A helical minibinder against a phage tail assembly protein

The starting design is a 64-residue minibinder that lays two helices against its target, a phage tail assembly protein.

Target sequence: MENKKQNTAAEESGNIFAVAEKQDEATANDGVFTLHLTRPLEHEGKSYSDLTFDFDSLSGSDSLAIERELQMLGHTVIVANFDSEYLIRVCVKACTEPLGIDALGKLSIRDFNRLRNTVRGFLSRKE

Starting design: SPSPAERARLMLISQLKDAIAEVARKLAAVLAAGDDSPPSRELIRLLRQADVSLRQELRETEAQ

The predicted pose of the binder on its target:
Amino acid sequence: MENKKQNTAAEESGNIFAVAEKQDEATANDGVFTLHLTRPLEHEGKSYSDLTFDFDSLSGSDSLAIERELQMLGHTVIVANFDSEYLIRVCVKACTEPLGIDALGKLSIRDFNRLRNTVRGFLSRKE
Amino acid sequence: SPSPAERARLMLISQLKDAIAEVARKLAAVLAAGDDSPPSRELIRLLRQADVSLRQELRETEAQ
Repeated sequence: MENKKQNTAAEESGNIFAVAEKQDEATANDGVFTLHLTRPLEHEGKSYSDLTFDFDSLSGSDSLAIERELQMLGHTVIVANFDSEYLIRVCVKACTEPLGIDALGKLSIRDFNRLRNTVRGFLSRKE
Repeated sequence: SPSPAERARLMLISQLKDAIAEVARKLAAVLAAGDDSPPSRELIRLLRQADVSLRQELRETEAQ
């Protein structure tokens, strides 16, 4: 038991960047994405090291609801896939944890940009 | 074959070009309609602003 713990720790510390990069590509294919945070997210007394987004759980009704919400806030969506207010709200709806815009806004800018680029990629996929 | 970073950059360039084309099509359609109402004028302004912003991002991405 102790030997497996030591081996696991060594494996986890080697090639972290290669693992993260490979994992991002793999999960984007299924419409489900797990973001492994570079620093923990603290929200409402909980600490998150990973966030999971199920983009395949969303429908056109979700997209229309987001656009309506933004229009009510005075924001007209012109090109959804390059609208950060739209994209972050897609992520809120897809998040498997009860995390809203305020929580996702606490992500490091690097982790936030990783998330934004992934959701844009998913929404822009040609079949 | 390109690295993962270069693949991501090429993908973003393609997505930006597609978005610019979409804005151009929408702008052409709105202008062709000839509607001079305040909502139509605002939509034209937003489309032109989106074009400027997307083209700037494309230039920056291509320069990487």

Every structure and outcome described here is computed, not measured.

In the starting model, Leu12, Gln15, Leu16 and Ala19 of the binder's first helix gather around the target's loop residue Phe82, joined by Leu54 of the second helix. Gln15 also lies against the target's Arg120 and Ser124, while binder Leu46 rests on target Thr76 and Ile78. Binder Arg7 and Asp18 form salt bridges with target Glu25 and Lys126, respectively, and binder Lys26 donates a hydrogen bond to the backbone of Ile78.

Each variant is made from, and compared with, the best design so far, called the reference. At first this is the starting design.

(1) Q15F ranks far worse than the reference. The binder's glutamine fits against the target's Phe82, Arg120 and Ser124, whereas with phenylalanine the binder cannot be placed reliably. A rigid ring is probably too bulky, or too nonpolar, for this partly polar site.

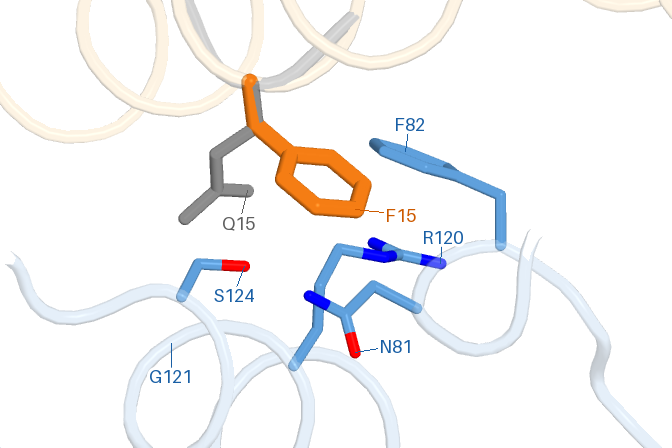
Q15F laid onto the earlier design's pose, with the old side chain in gray, the new one in orange, and target Asn81, Phe82, Arg120, Gly121 and Ser124 in blue. These views use one predicted model apiece and draw its polar contacts as dashes; the text counts only contacts that most of the models share.

(2) M11E, in the first helix, is predicted to be harmless, ranking about level with the reference. Neither methionine nor glutamate keeps a contact with the target, which may be why the new charge matters little. The substitution is not kept.

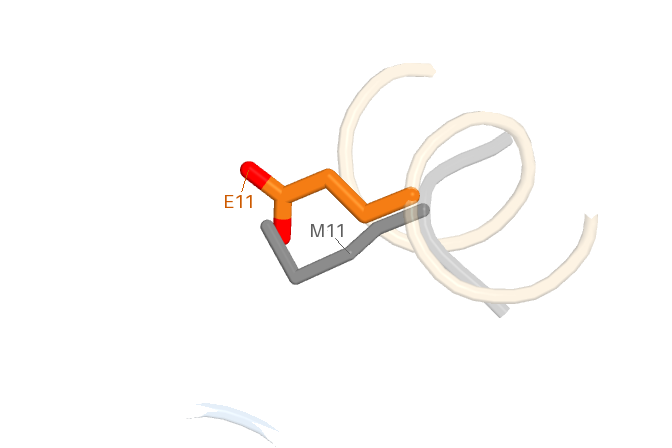
M11E, with no target residue near enough to be drawn.

(3) A32G leaves the ranking essentially unchanged. This first-helix position makes no lasting contact with the target before or after. Glycine generally makes a helix less stable than alanine does, but no such cost shows here. The reference retains Ala32.

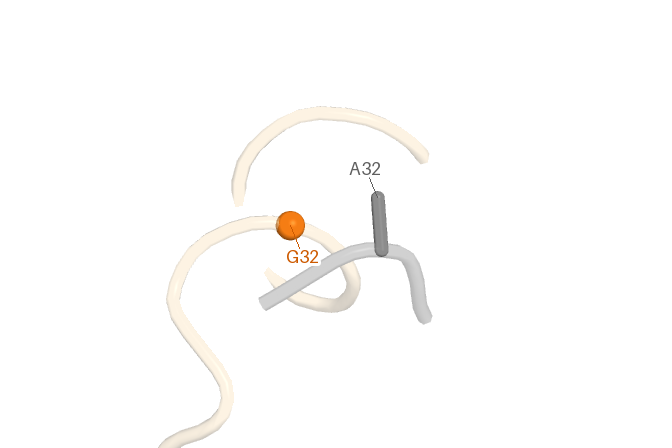
A32G, with no target residue in close range.

(4) The V23I variant is predicted to bind worse. Val23, on the binder's first helix, only grazes the target's Val79, yet with isoleucine the model finds no dependable placement for the binder. The difference is a single methylene group, which suggests that there is little spare room beside the target loop.

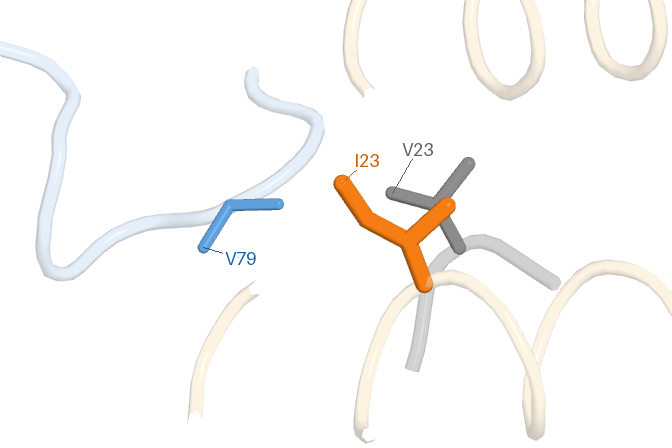
V23I beside target Val79.

(5) L12Y ranks better and becomes the reference. Leucine at this first-helix position touches the target's Phe82. Tyrosine keeps that contact and also reaches Phe17, on a target helix, and the binder's Ala8 now settles against Phe17 as well. The longer aromatic side chain appears to help by joining the two target rings into one continuous packing surface.

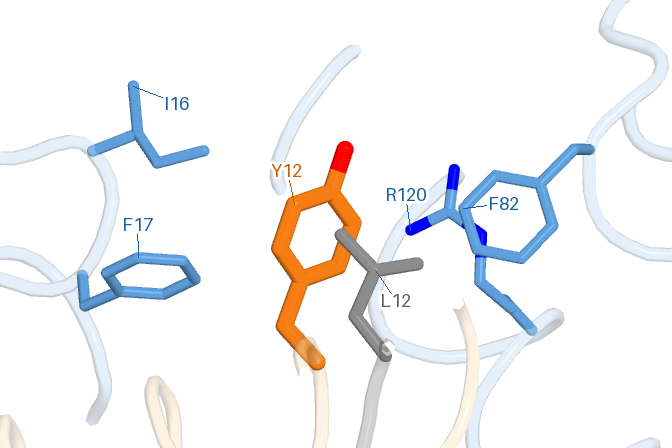
L12Y with target Ile16, Phe17, Phe82 and Arg120.

(6) V52A makes no appreciable difference to the ranking. Neither side chain at this second-helix position engages the target consistently, so trimming the valine seems to take nothing from the interface. The L12Y design remains the reference.

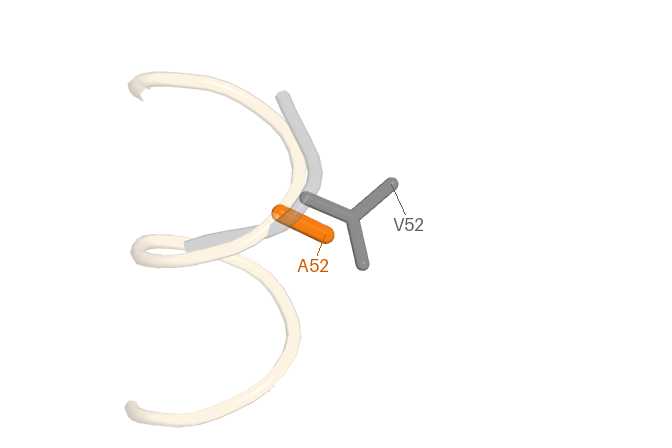
V52A, with no target residue close enough to show.

(7) Q15E is predicted to be harmful. Glutamate lies against the target's Phe82, Arg120 and Ser124 just as glutamine does, and binder Tyr12 even gains a contact with Arg120, so the contacts do not explain the result. One possibility is that partly burying a carboxylate costs more than the nearby arginine repays. Glutamate also lacks the amide's ability to donate hydrogen bonds.

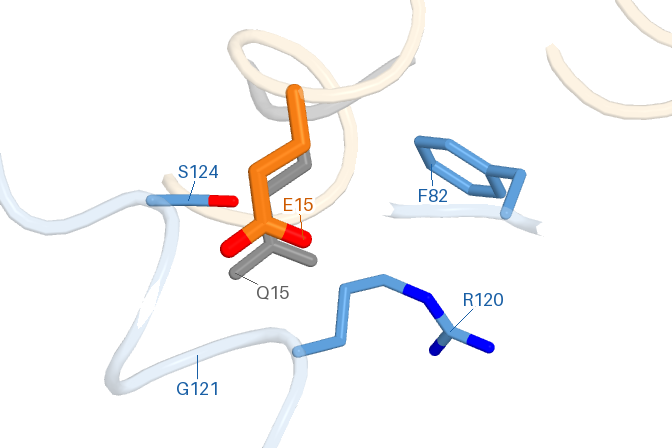
Q15E among target Phe82, Arg120, Gly121 and Ser124.

(8) With R9Y, the design ranks worse. In the reference, Arg9 of the binder's first helix rests against the target's Phe17. Tyrosine finds no lasting partner, the binder shifts, and both Ala8 and Tyr12 lose touch with Phe17. Arginine's long, flexible side chain may lie along that ring in a way that tyrosine cannot, helping to hold its neighbors in place.

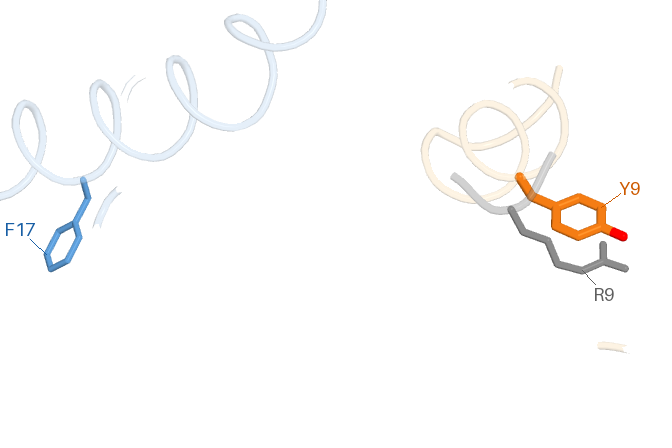
R9Y and target Phe17.

(9) L54F is predicted to bind better, and it is carried forward with L12Y in the new reference. Leucine at this second-helix position meets the target's Phe82, while phenylalanine spans both Phe82 and Val79. The binder's Glu22 also comes to rest on Val79. The broader ring probably covers this hydrophobic stretch of loop more completely.

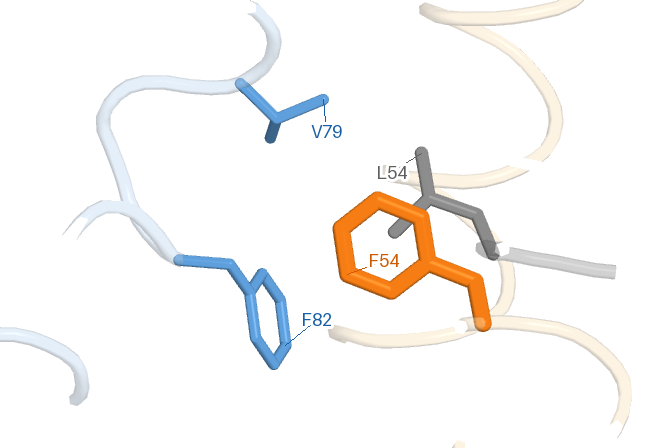
L54F with target Val79 and Phe82.

(10) F54Q, at the same position, ranks far worse. Where phenylalanine sits closely against the target's Val79 and Phe82, glutamine only brushes them. An amide is a poor partner for hydrocarbon side chains, and the order of phenylalanine, then leucine, then glutamine suggests that this site rewards nonpolar surface. Phe54 stays.

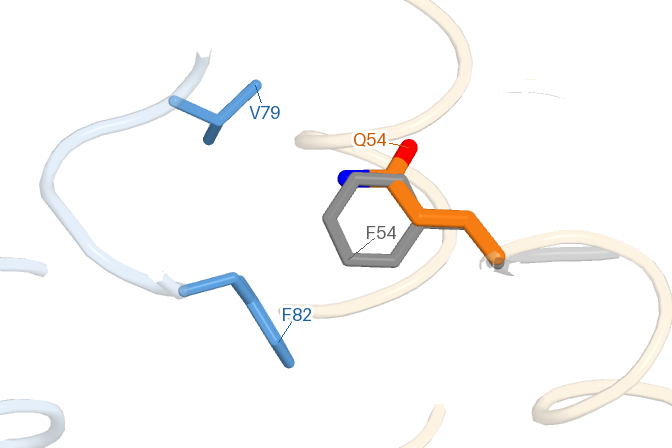
F54Q beside target Val79 and Phe82.

(11) V23Y is predicted to be very harmful. The binder's valine now lightly touches the target's Ile78 and Val79, and with tyrosine no trustworthy model of the complex emerges. As with isoleucine, crowding is the likely cause: a side chain that makes little contact may still have no room to grow.

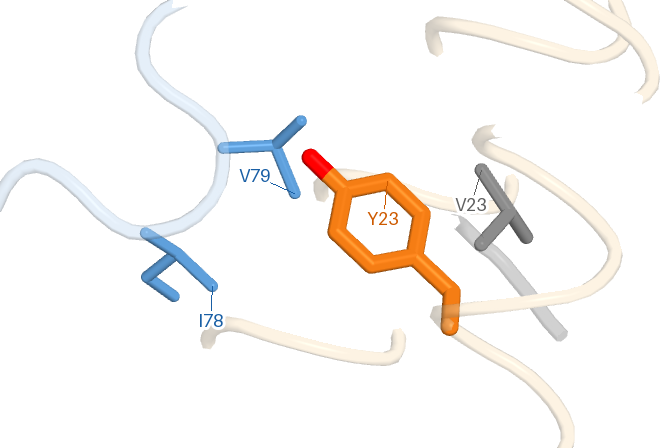
V23Y with target Ile78 and Val79.

(12) The A28R variant ranks about the same as the reference and is not adopted. Neither alanine nor arginine holds a contact with the target from this first-helix position. The long, charged side chain presumably extends into solvent.

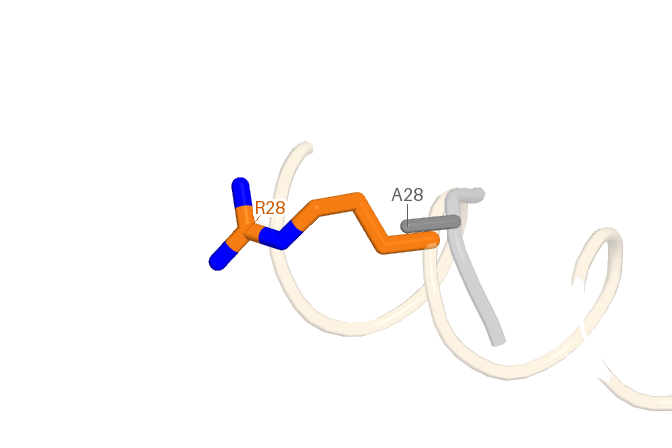
A28R, with no target residue nearby to draw.

(13) Y12Q is predicted to bind far worse. The binder's tyrosine bridges the target's Phe17 and Phe82, whereas glutamine maintains contact with neither. Since glutamine can also form hydrogen bonds, tyrosine's advantage here probably comes from its ring more than from its polarity. Tyr12 is retained.

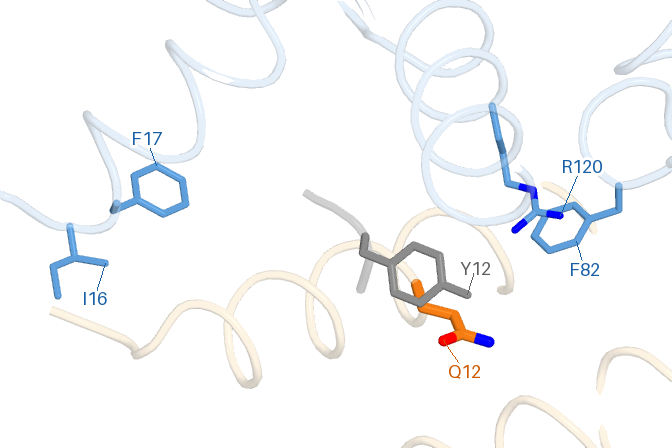
Y12Q with target Ile16, Phe17, Phe82 and Arg120.

(14) L47W, in the second helix, ranks much worse. The binder's leucine only skims the target's Ile78, and tryptophan makes fuller contact with it, so the contacts alone do not account for the loss. The large indole may strain the fit against the loop or disturb the packing between the binder's own helices.

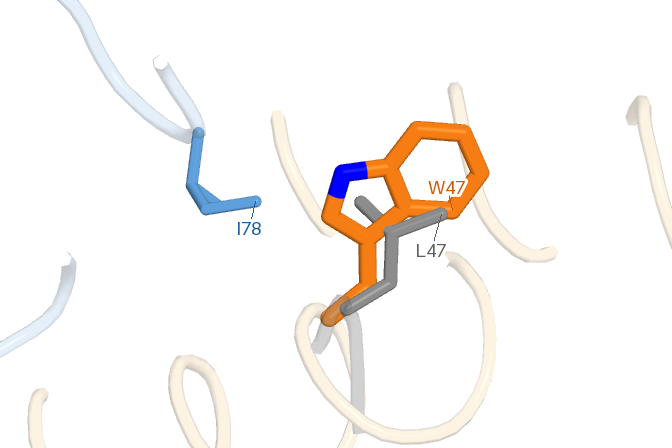
L47W next to target Ile78.

(15) Q15G ranks worse. Glycine gives up the glutamine's contacts with the target's Arg120 and Ser124 and scarcely reaches Phe82. Binder Tyr12 picks up a contact with Arg120, but this does not restore the ranking. Removing the side chain probably leaves a gap in the interface and may also loosen the helix.

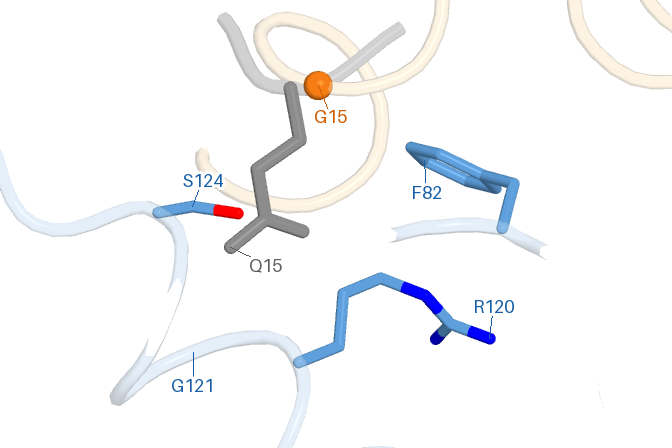
Q15G with target Phe82, Arg120, Gly121 and Ser124.

(16) K26F is predicted to be strongly harmful. Lys26, on the binder's first helix, forms a hydrogen bond to the backbone of the target's Ile78. The phenylalanine side chain has no donor and establishes no other lasting contact. Although Ile78 is hydrophobic, what it offers this position seems to be a polar backbone group, which a phenyl ring cannot satisfy.

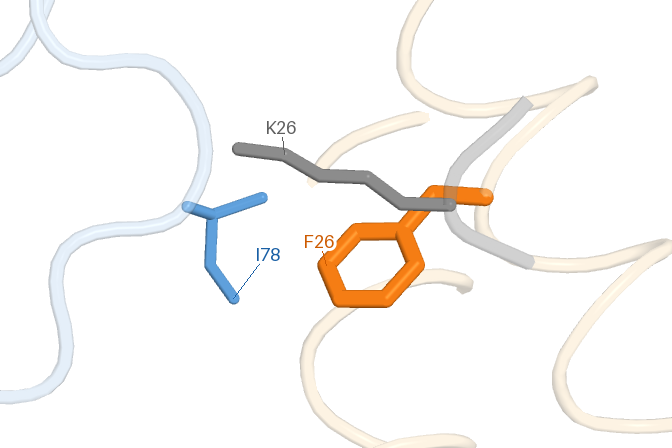
K26F and target Ile78.

The best design overall carries L12Y and L54F. It ranks far better than the starting design, and its interface is predicted with confidence.

Final design: SPSPAERARLMYISQLKDAIAEVARKLAAVLAAGDDSPPSRELIRLLRQADVSFRQELRETEAQ

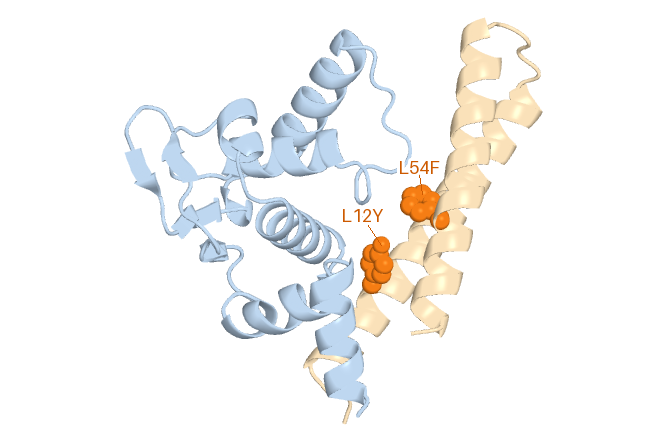
The whole final complex, with the target in pale blue, the binder in pale orange, and the side chains from L12Y and L54F as orange spheres.

The predictions favor a binder that surrounds the target's Phe82 and extends its packing to Phe17 and Val79. Aromatic residues do this best among those tried at binder positions 12 and 54, with Tyr12 linking Phe82 to Phe17 and Phe54 linking it to Val79. Around them, the binder's Leu16 and Ala19 meet Phe82, Ala19 and Glu22 meet Val79, and Ala8 and Arg9 meet Phe17. Binder Leu46 on target Thr76 and Ile78, binder Pro4 on target Glu21, and the salt bridge from binder Asp18 to target Lys126 also belong to the modelled interface, though no variant tests them.

Elsewhere on the binder, the predictions favor a neutral glutamine at position 15 over a ring, a negative charge or no side chain. They also favor arginine over tyrosine at 9, and a lysine at 26 that can hydrogen-bond to the target backbone. They argue against glutamine at 12 or 54, anything larger than valine at 23, and tryptophan at 47. Substitutions at positions 11, 28, 32 and 52, which do not engage the target, are predicted to change little. An added aromatic ring is predicted to help only where it replaces a leucine already resting on Phe82 and reaches a further nonpolar target residue.